# Designing a nanobody against a YdhG-like protein

The target is a YdhG-like domain-containing protein from Dysgonomonas.

Target sequence: MELRPIDSYFLQHNDHINVCLQFLRQHILNLDENISESWKYEMPFFVYKKQMCCYLWVHKKLNQPYIGIVEGALVNNPALIQEGRARMKILLINPYEDLPMETINDILQQMLAIYKK

Starting nanobody, numbered sequentially along the chain: QVQLQESGGGLVQAGGSLRLSCTYSGQSISNAFMGWFRQAPGKERETVATINASGSDIQYADAVKGRFTISRDNAKDTVYLEMNSLKPEDTAVYYCASVSEHNPKTYRINWGQGTQVTVSS

All structures and outcomes here are computed rather than measured, so every verdict on binding is a prediction drawn from a modelled interface.

1. Q: What does Arg108Ile, in the binder's CDR3, do to the starting design? A: It comes out far behind in the prediction. Arg108 forms a salt bridge with the target's Asp98, which uncharged isoleucine cannot replace, and the variant has no reliable modelled placement. The charge pair is probably important. The starting sequence remains the working design.

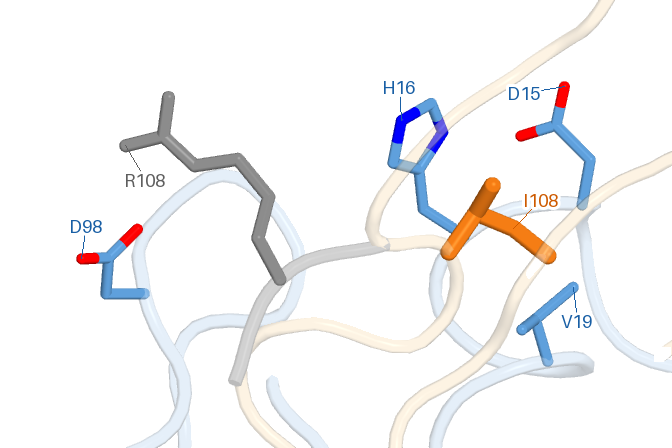
Arg108Ile is laid onto the earlier design's pose, with the old side chain gray, the new one orange, and target Asp15, His16, Val19 and Asp98 blue. In every panel, a dashed line is a polar contact in that particular model; the text follows the consensus of the predictions, so the two can differ.

2. Q: How do Thr106Val and Arg108Leu fare together in CDR3? A: The pair falls far behind in the prediction and is dropped. Both original residues engage target Asp98, Thr106 through packing and a hydrogen bond, Arg108 through its salt bridge. Neither new side chain can make those polar bonds, which may be why no convincing complex emerges, but their effects cannot be separated.

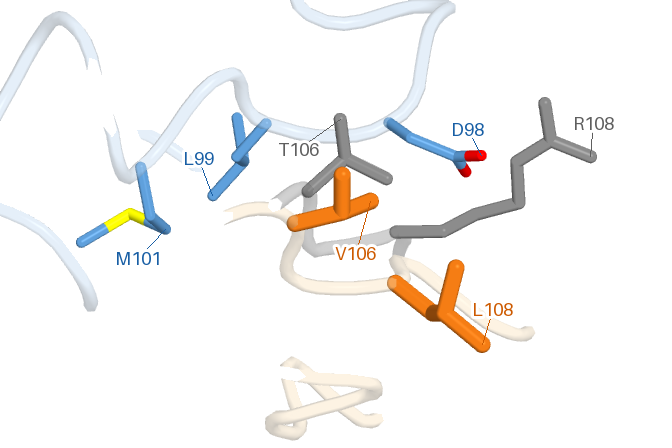
Thr106Val and Arg108Leu appear with target Asp98, Leu99 and Met101.

3. Q: What follows from Tyr107Phe in CDR3? A: The prediction comes out about level, and tyrosine stays. Either ring rests against target Phe23, Leu99 and Met101, and the backbone hydrogen bond to Leu99 persists. Tyrosine's hydroxyl therefore seems to add little at this hydrophobic patch.

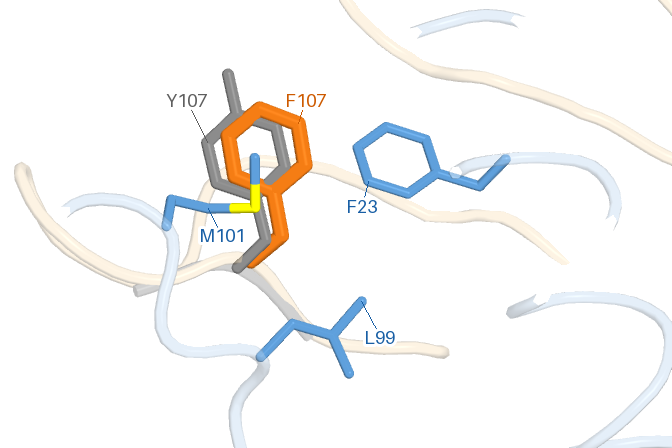
Tyr107Phe is shown with target Phe23, Leu99 and Met101.

4. Q: Where does Asn52Asp, in CDR2, leave the design? A: It is roughly even in the prediction, so the mutation is not kept. Asn52 only grazes the target's Asn30, whereas aspartate forms a hydrogen bond with it. The cost of drawing a charged group away from water may offset that bond.

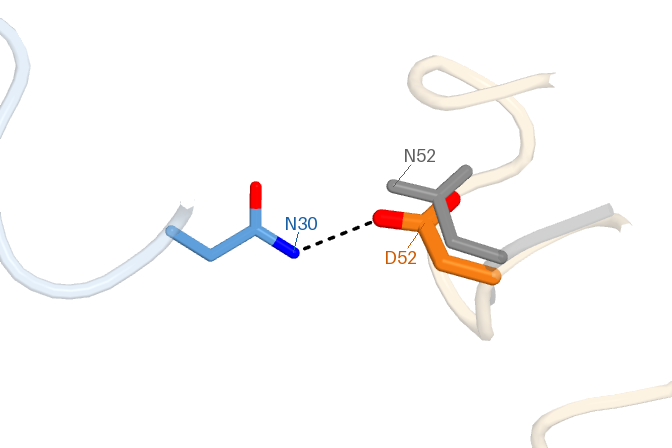
Asn52Asp is drawn beside target Asn30.

5. Q: What happens when Phe33Lys in CDR1 joins Asp57Tyr in CDR2? A: This variant lands far behind in the prediction, and neither mutation is retained. In the working design, Phe33 lies against target Gln22, Phe23 and Gln26, and Asp57 also touches Gln26. The variant cannot be placed with confidence. Losing an aromatic ring against this helix could be responsible, as could added bulk at binder position 57.

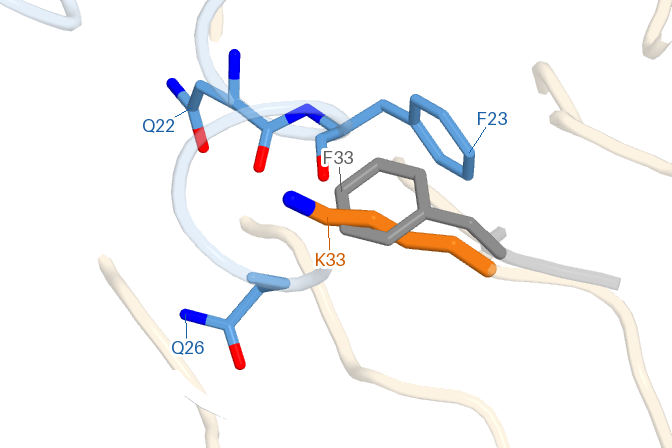
Phe33Lys is shown with target Gln22, Phe23 and Gln26.

6. Q: How does Tyr107Leu in CDR3 compare with the working design? A: It comes out behind in the prediction and is set aside. Leucine still contacts target Phe23, Leu99 and Met101 and keeps the backbone bond to Leu99. Elsewhere, binder Lys105 loses its backbone hydrogen bond to target Glu102, and binder Asp62 now sits near the like-charged target Asp7. Since phenylalanine is tolerated, a flat ring probably seats this loop better than a smaller, branched side chain.

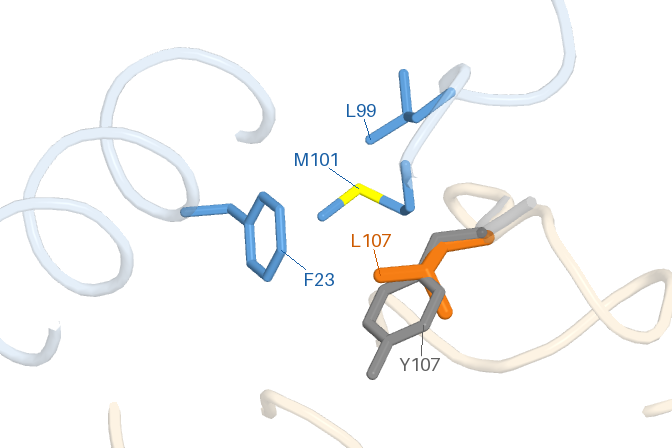
Tyr107Leu appears among target Phe23, Leu99 and Met101.

7. Q: What is the effect of Val99Trp in CDR3? A: The prediction puts it far behind, so valine remains. The binder's Val99 nestles against target Phe23, while the tryptophan variant finds no dependable binding arrangement. Both side chains are hydrophobic, which suggests that the much larger indole ring lacks room.

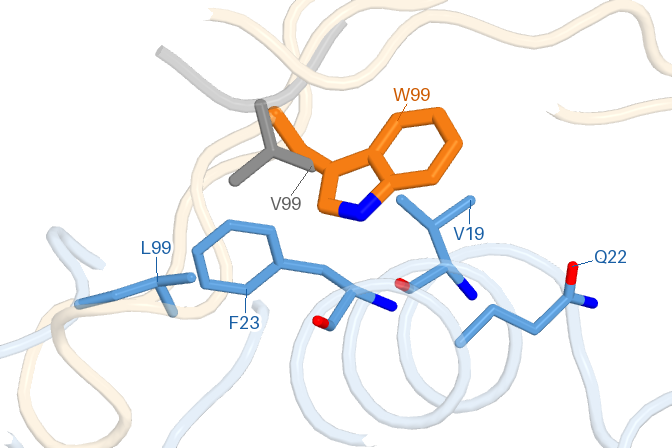
Val99Trp is overlaid on the earlier design's pose with target Val19, Gln22, Phe23 and Leu99.

8. Q: How does the design respond to Ser56Thr in CDR2? A: It comes out about even in the prediction, and serine is retained. Neither residue makes a lasting contact with the target, so the added methyl group presumably has little to act on.

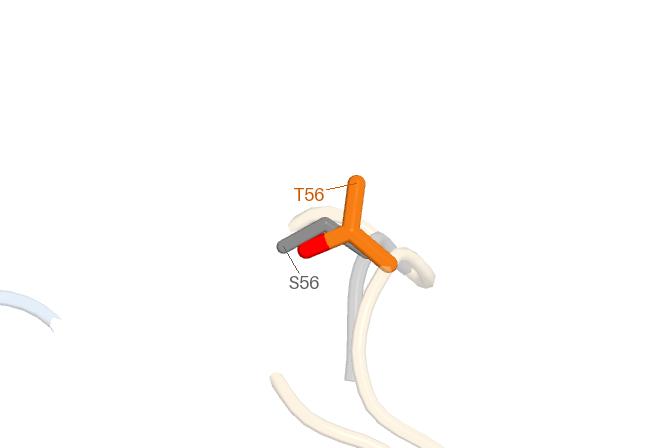
Ser56Thr is shown with no target residue close enough to draw.

9. Q: What does Phe33Lys in CDR1 do by itself? A: It finishes far behind in the prediction and is discarded. The phenylalanine covers target Gln22, Phe23 and Gln26, and with lysine there is no trustworthy model of the complex. This mutation thus suffices for a large setback without Asp57Tyr. A flexible, charged chain is probably a poor substitute for a ring on this helix face.

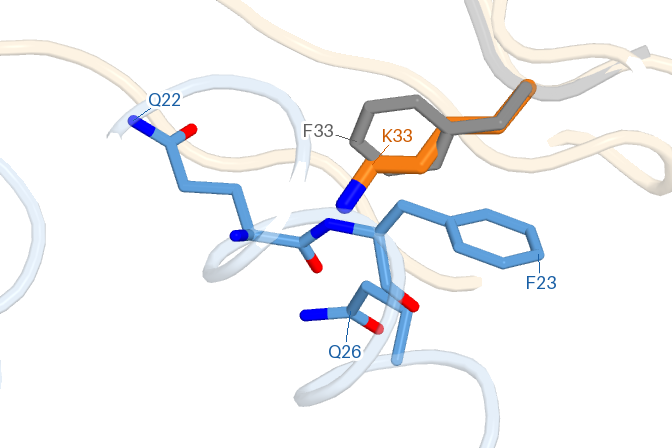
Phe33Lys is laid onto the earlier design's pose beside target Gln22, Phe23 and Gln26.

10. Q: Where does Asn103Thr in CDR3 land? A: It comes out ahead in the prediction and becomes the working design. Asn103 hydrogen-bonds to target Asp98, whereas threonine hardly reaches it, so the contacts do not explain the gain. The branched threonine might favor a useful loop shape, but that is conjecture.

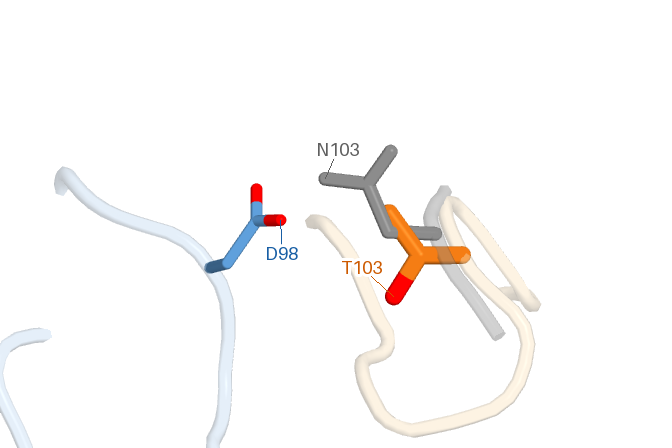
Asn103Thr is drawn with target Asp98.

11. Q: What comes of Asp57Ser in CDR2? A: The variant moves ahead in the prediction, and Ser57 joins Thr103 in the working design. Just before this mutation, Asp57 both presses against target Gln26 and hydrogen-bonds to it. Serine keeps only the hydrogen bond, and binder Thr50 loses its own to target Gln22. A small neutral group may be easier to accommodate, though the contacts alone do not account for the improvement.

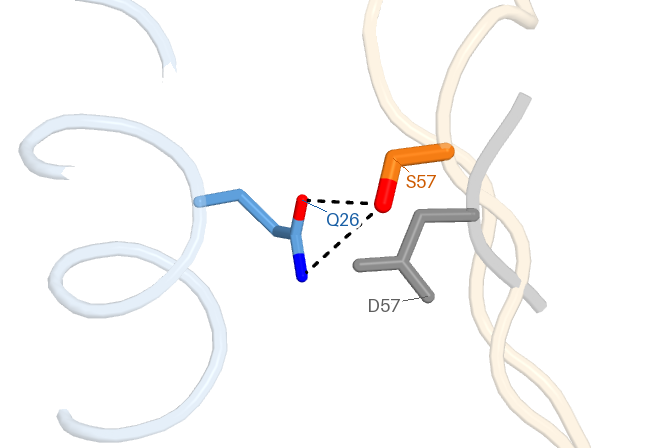
Asp57Ser appears next to target Gln26.

12. Q: How does Arg108Phe in CDR3 fare on this working design? A: It trails far behind in the prediction, and arginine stays. Phenylalanine offers a broad surface but no charge to pair with target Asp98, and the variant's position on the target is uncertain. An aromatic ring seems no better a substitute for the salt bridge than isoleucine.

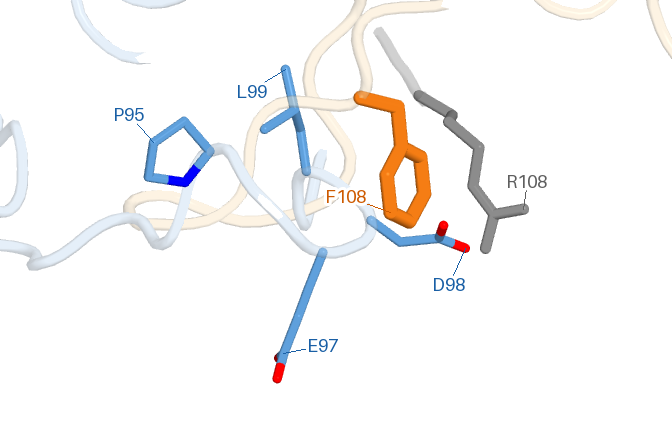
Arg108Phe is superimposed on the earlier design's pose with target Pro95, Glu97, Asp98 and Leu99.

13. Q: What about Arg108Trp at the same site? A: Tryptophan comes out far behind in the prediction and is not adopted. The salt bridge to target Asp98 disappears, the binder shifts to a different pose, and Trp108 finds no consistent partner. Extra size apparently cannot make up for the missing charge.

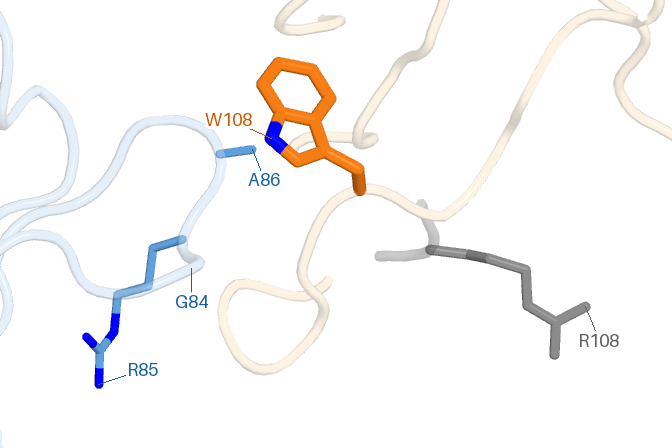
Arg108Trp is shown with the old binder laid onto the new pose, near target Gly84, Arg85 and Ala86.

14. Q: What does Arg108Asp do in CDR3? A: It leaves the variant far behind in the prediction, so the working design stands. A short, negative side chain replaces the arginine that pairs with target Asp98, and no credible pose results. Repulsion may contribute, but the lost salt bridge is the simplest explanation covering the uncharged replacements too.

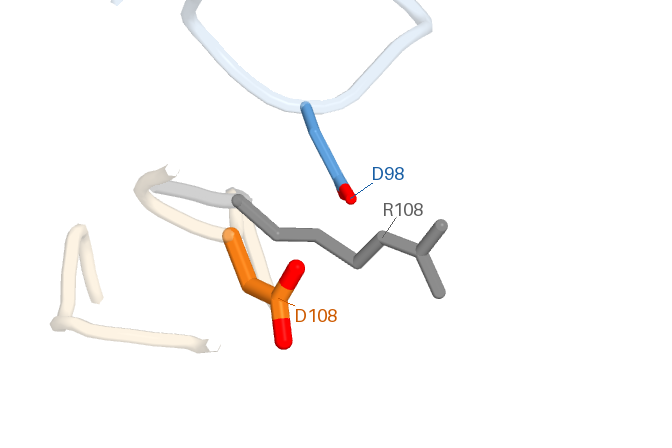
Arg108Asp is drawn with target Asp98.

15. Q: How does Ser57Glu in CDR2 turn out? A: The two designs are about level in the prediction, and serine is kept. Glutamate trades serine's hydrogen bond with target Gln26 for packing against the same residue. Since an acidic side chain is tolerated here, the earlier gain from Asp57Ser is unlikely to reflect charge removal alone.

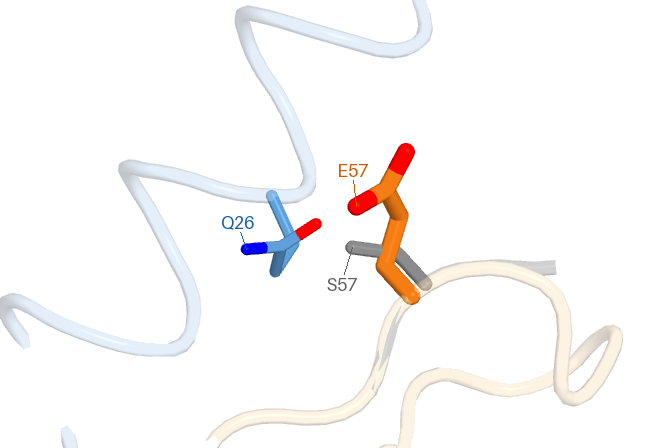
Ser57Glu is shown beside target Gln26.

16. Q: What results from Thr103Arg in CDR3? A: The variant drops far behind in the prediction, and threonine remains. Thr103 merely brushes target Asp98, while arginine makes a salt bridge with it, so the contacts fail to explain the loss. Binder His102, Thr106 and Arg108 already surround that aspartate, and another long, positive side chain might crowd or repel its neighbors.

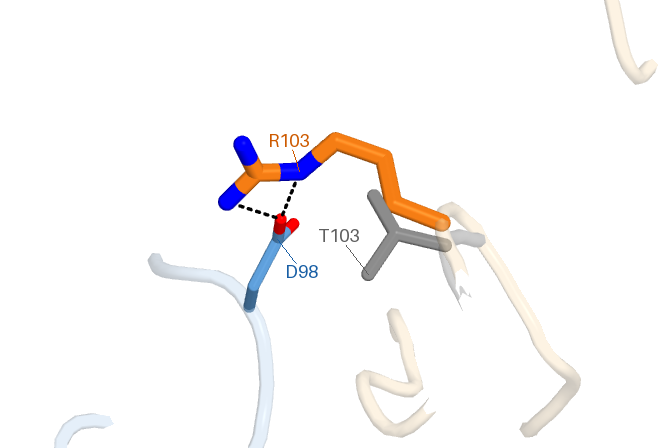
Thr103Arg appears with target Asp98.

17. Q: Where do Val99Lys and Lys105Arg, both in CDR3, take the design? A: Together they come out far behind in the prediction, and both are dropped. Binder Val99 contacts target Phe23, while Lys105 makes backbone hydrogen bonds with target Met101 and Glu102, and also packs and forms a salt bridge with Glu102. The variant has no well-defined pose. Arginine preserves the charge at position 105, making a lysine beside hydrophobic Phe23 the likelier cause, but neither mutation is isolated.

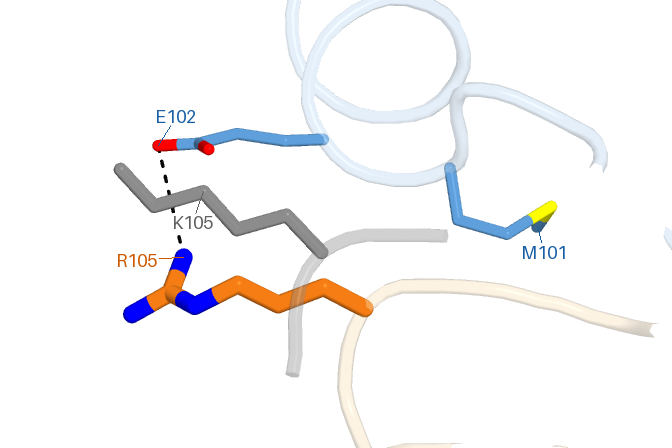
Lys105Arg is shown with target Met101 and Glu102.

18. Q: What do Thr50Arg and Ser57Met do together in CDR2? A: They fall behind in the prediction and are not carried forward. Thr50 scarcely meets target Gln22, whereas arginine leans on it but also approaches the positive target Arg25. Methionine exchanges serine's hydrogen bond to target Gln26 for packing against Gln26 and Leu29, and binder Thr47 loses its hydrogen bond to target Asn18. Repulsion and lost polar bonds may outweigh the added packing, though each mutation's share is unknown.

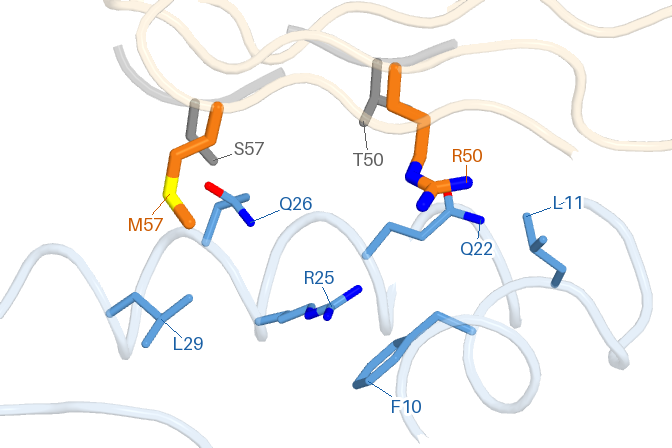
Thr50Arg and Ser57Met are drawn with target residues including Gln22, Arg25, Gln26 and Leu29.

19. Q: How do Thr50His and Ala53Pro, both in CDR2, fare? A: The pair comes out ahead in the prediction and enters the working design. Where threonine only skims target Gln22, histidine packs against it and forms a hydrogen bond. Binder position 53 has no stable target contact before or after. Binder Phe37 gains packing with target Asp15, and binder Gln59 a hydrogen bond to target Asp7. Meanwhile, binder Thr47 loses its bond to target Gln22, and binder Trp111 its contact with target Val19. Histidine's fit may help, and proline may stiffen the loop, but neither can be credited alone.

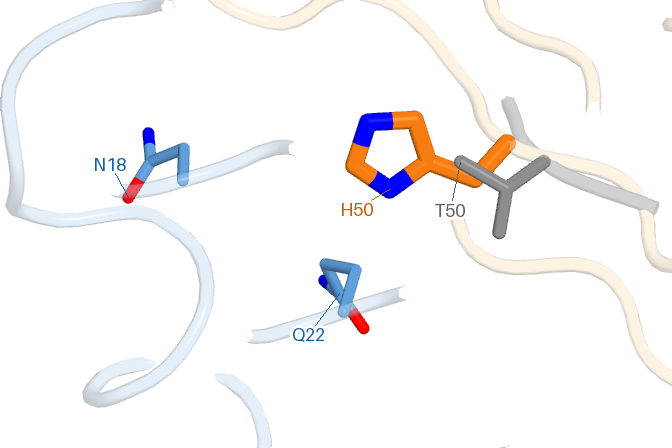
Thr50His is shown with target Asn18 and Gln22.

The best design overall carries Thr50His, Ala53Pro, Asp57Ser and Asn103Thr. It comes out far ahead of the starting nanobody in the prediction, and its interface is modelled with confidence.

Final sequence: QVQLQESGGGLVQAGGSLRLSCTYSGQSISNAFMGWFRQAPGKERETVAHINPSGSSIQYADAVKGRFTISRDNAKDTVYLEMNSLKPEDTAVYYCASVSEHTPKTYRINWGQGTQVTVSS

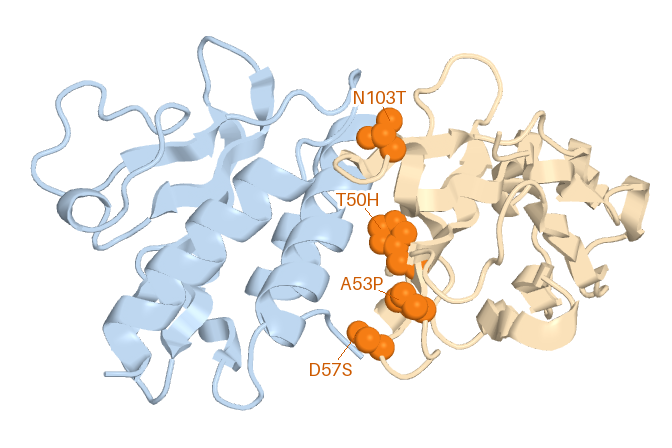
The whole final complex shows the target in pale blue and the binder in pale orange, with side chains that differ from the start as orange spheres.

For this target, the predictions favor a binder that meets Asp98 with Arg108, supported by hydrogen bonds from His102 and Thr106. Around target Phe23, they favor hydrophobic side chains of suitable shape: phenylalanine at binder position 33, compact valine at 99, and tyrosine or phenylalanine at 107. Polar residues suit the target's Gln22 and Gln26, with histidine at binder position 50 (tested only alongside Pro53) and serine or glutamate at 57.

The modelled interface also rests on backbone bonds from binder Lys105 and Tyr107 to target Leu99, Met101 and Glu102. Binder Arg45 pairs with target Asp15, while binder Phe37, Ile109 and Trp111 cover the target's helical stretch from Asp15 to Cys20, although no variant tests these particular side chains.

The predictions argue against hydrophobic or acidic replacements for binder Arg108, and against lysine at 33, tryptophan at 99 and leucine at 107. Lysine at 99 and arginine at 50 are suspect too, on the weaker evidence of paired mutations. At binder position 103, they favor a threonine that makes little contact over an arginine that forms a salt bridge, so an added contact is not enough reason to keep a mutation.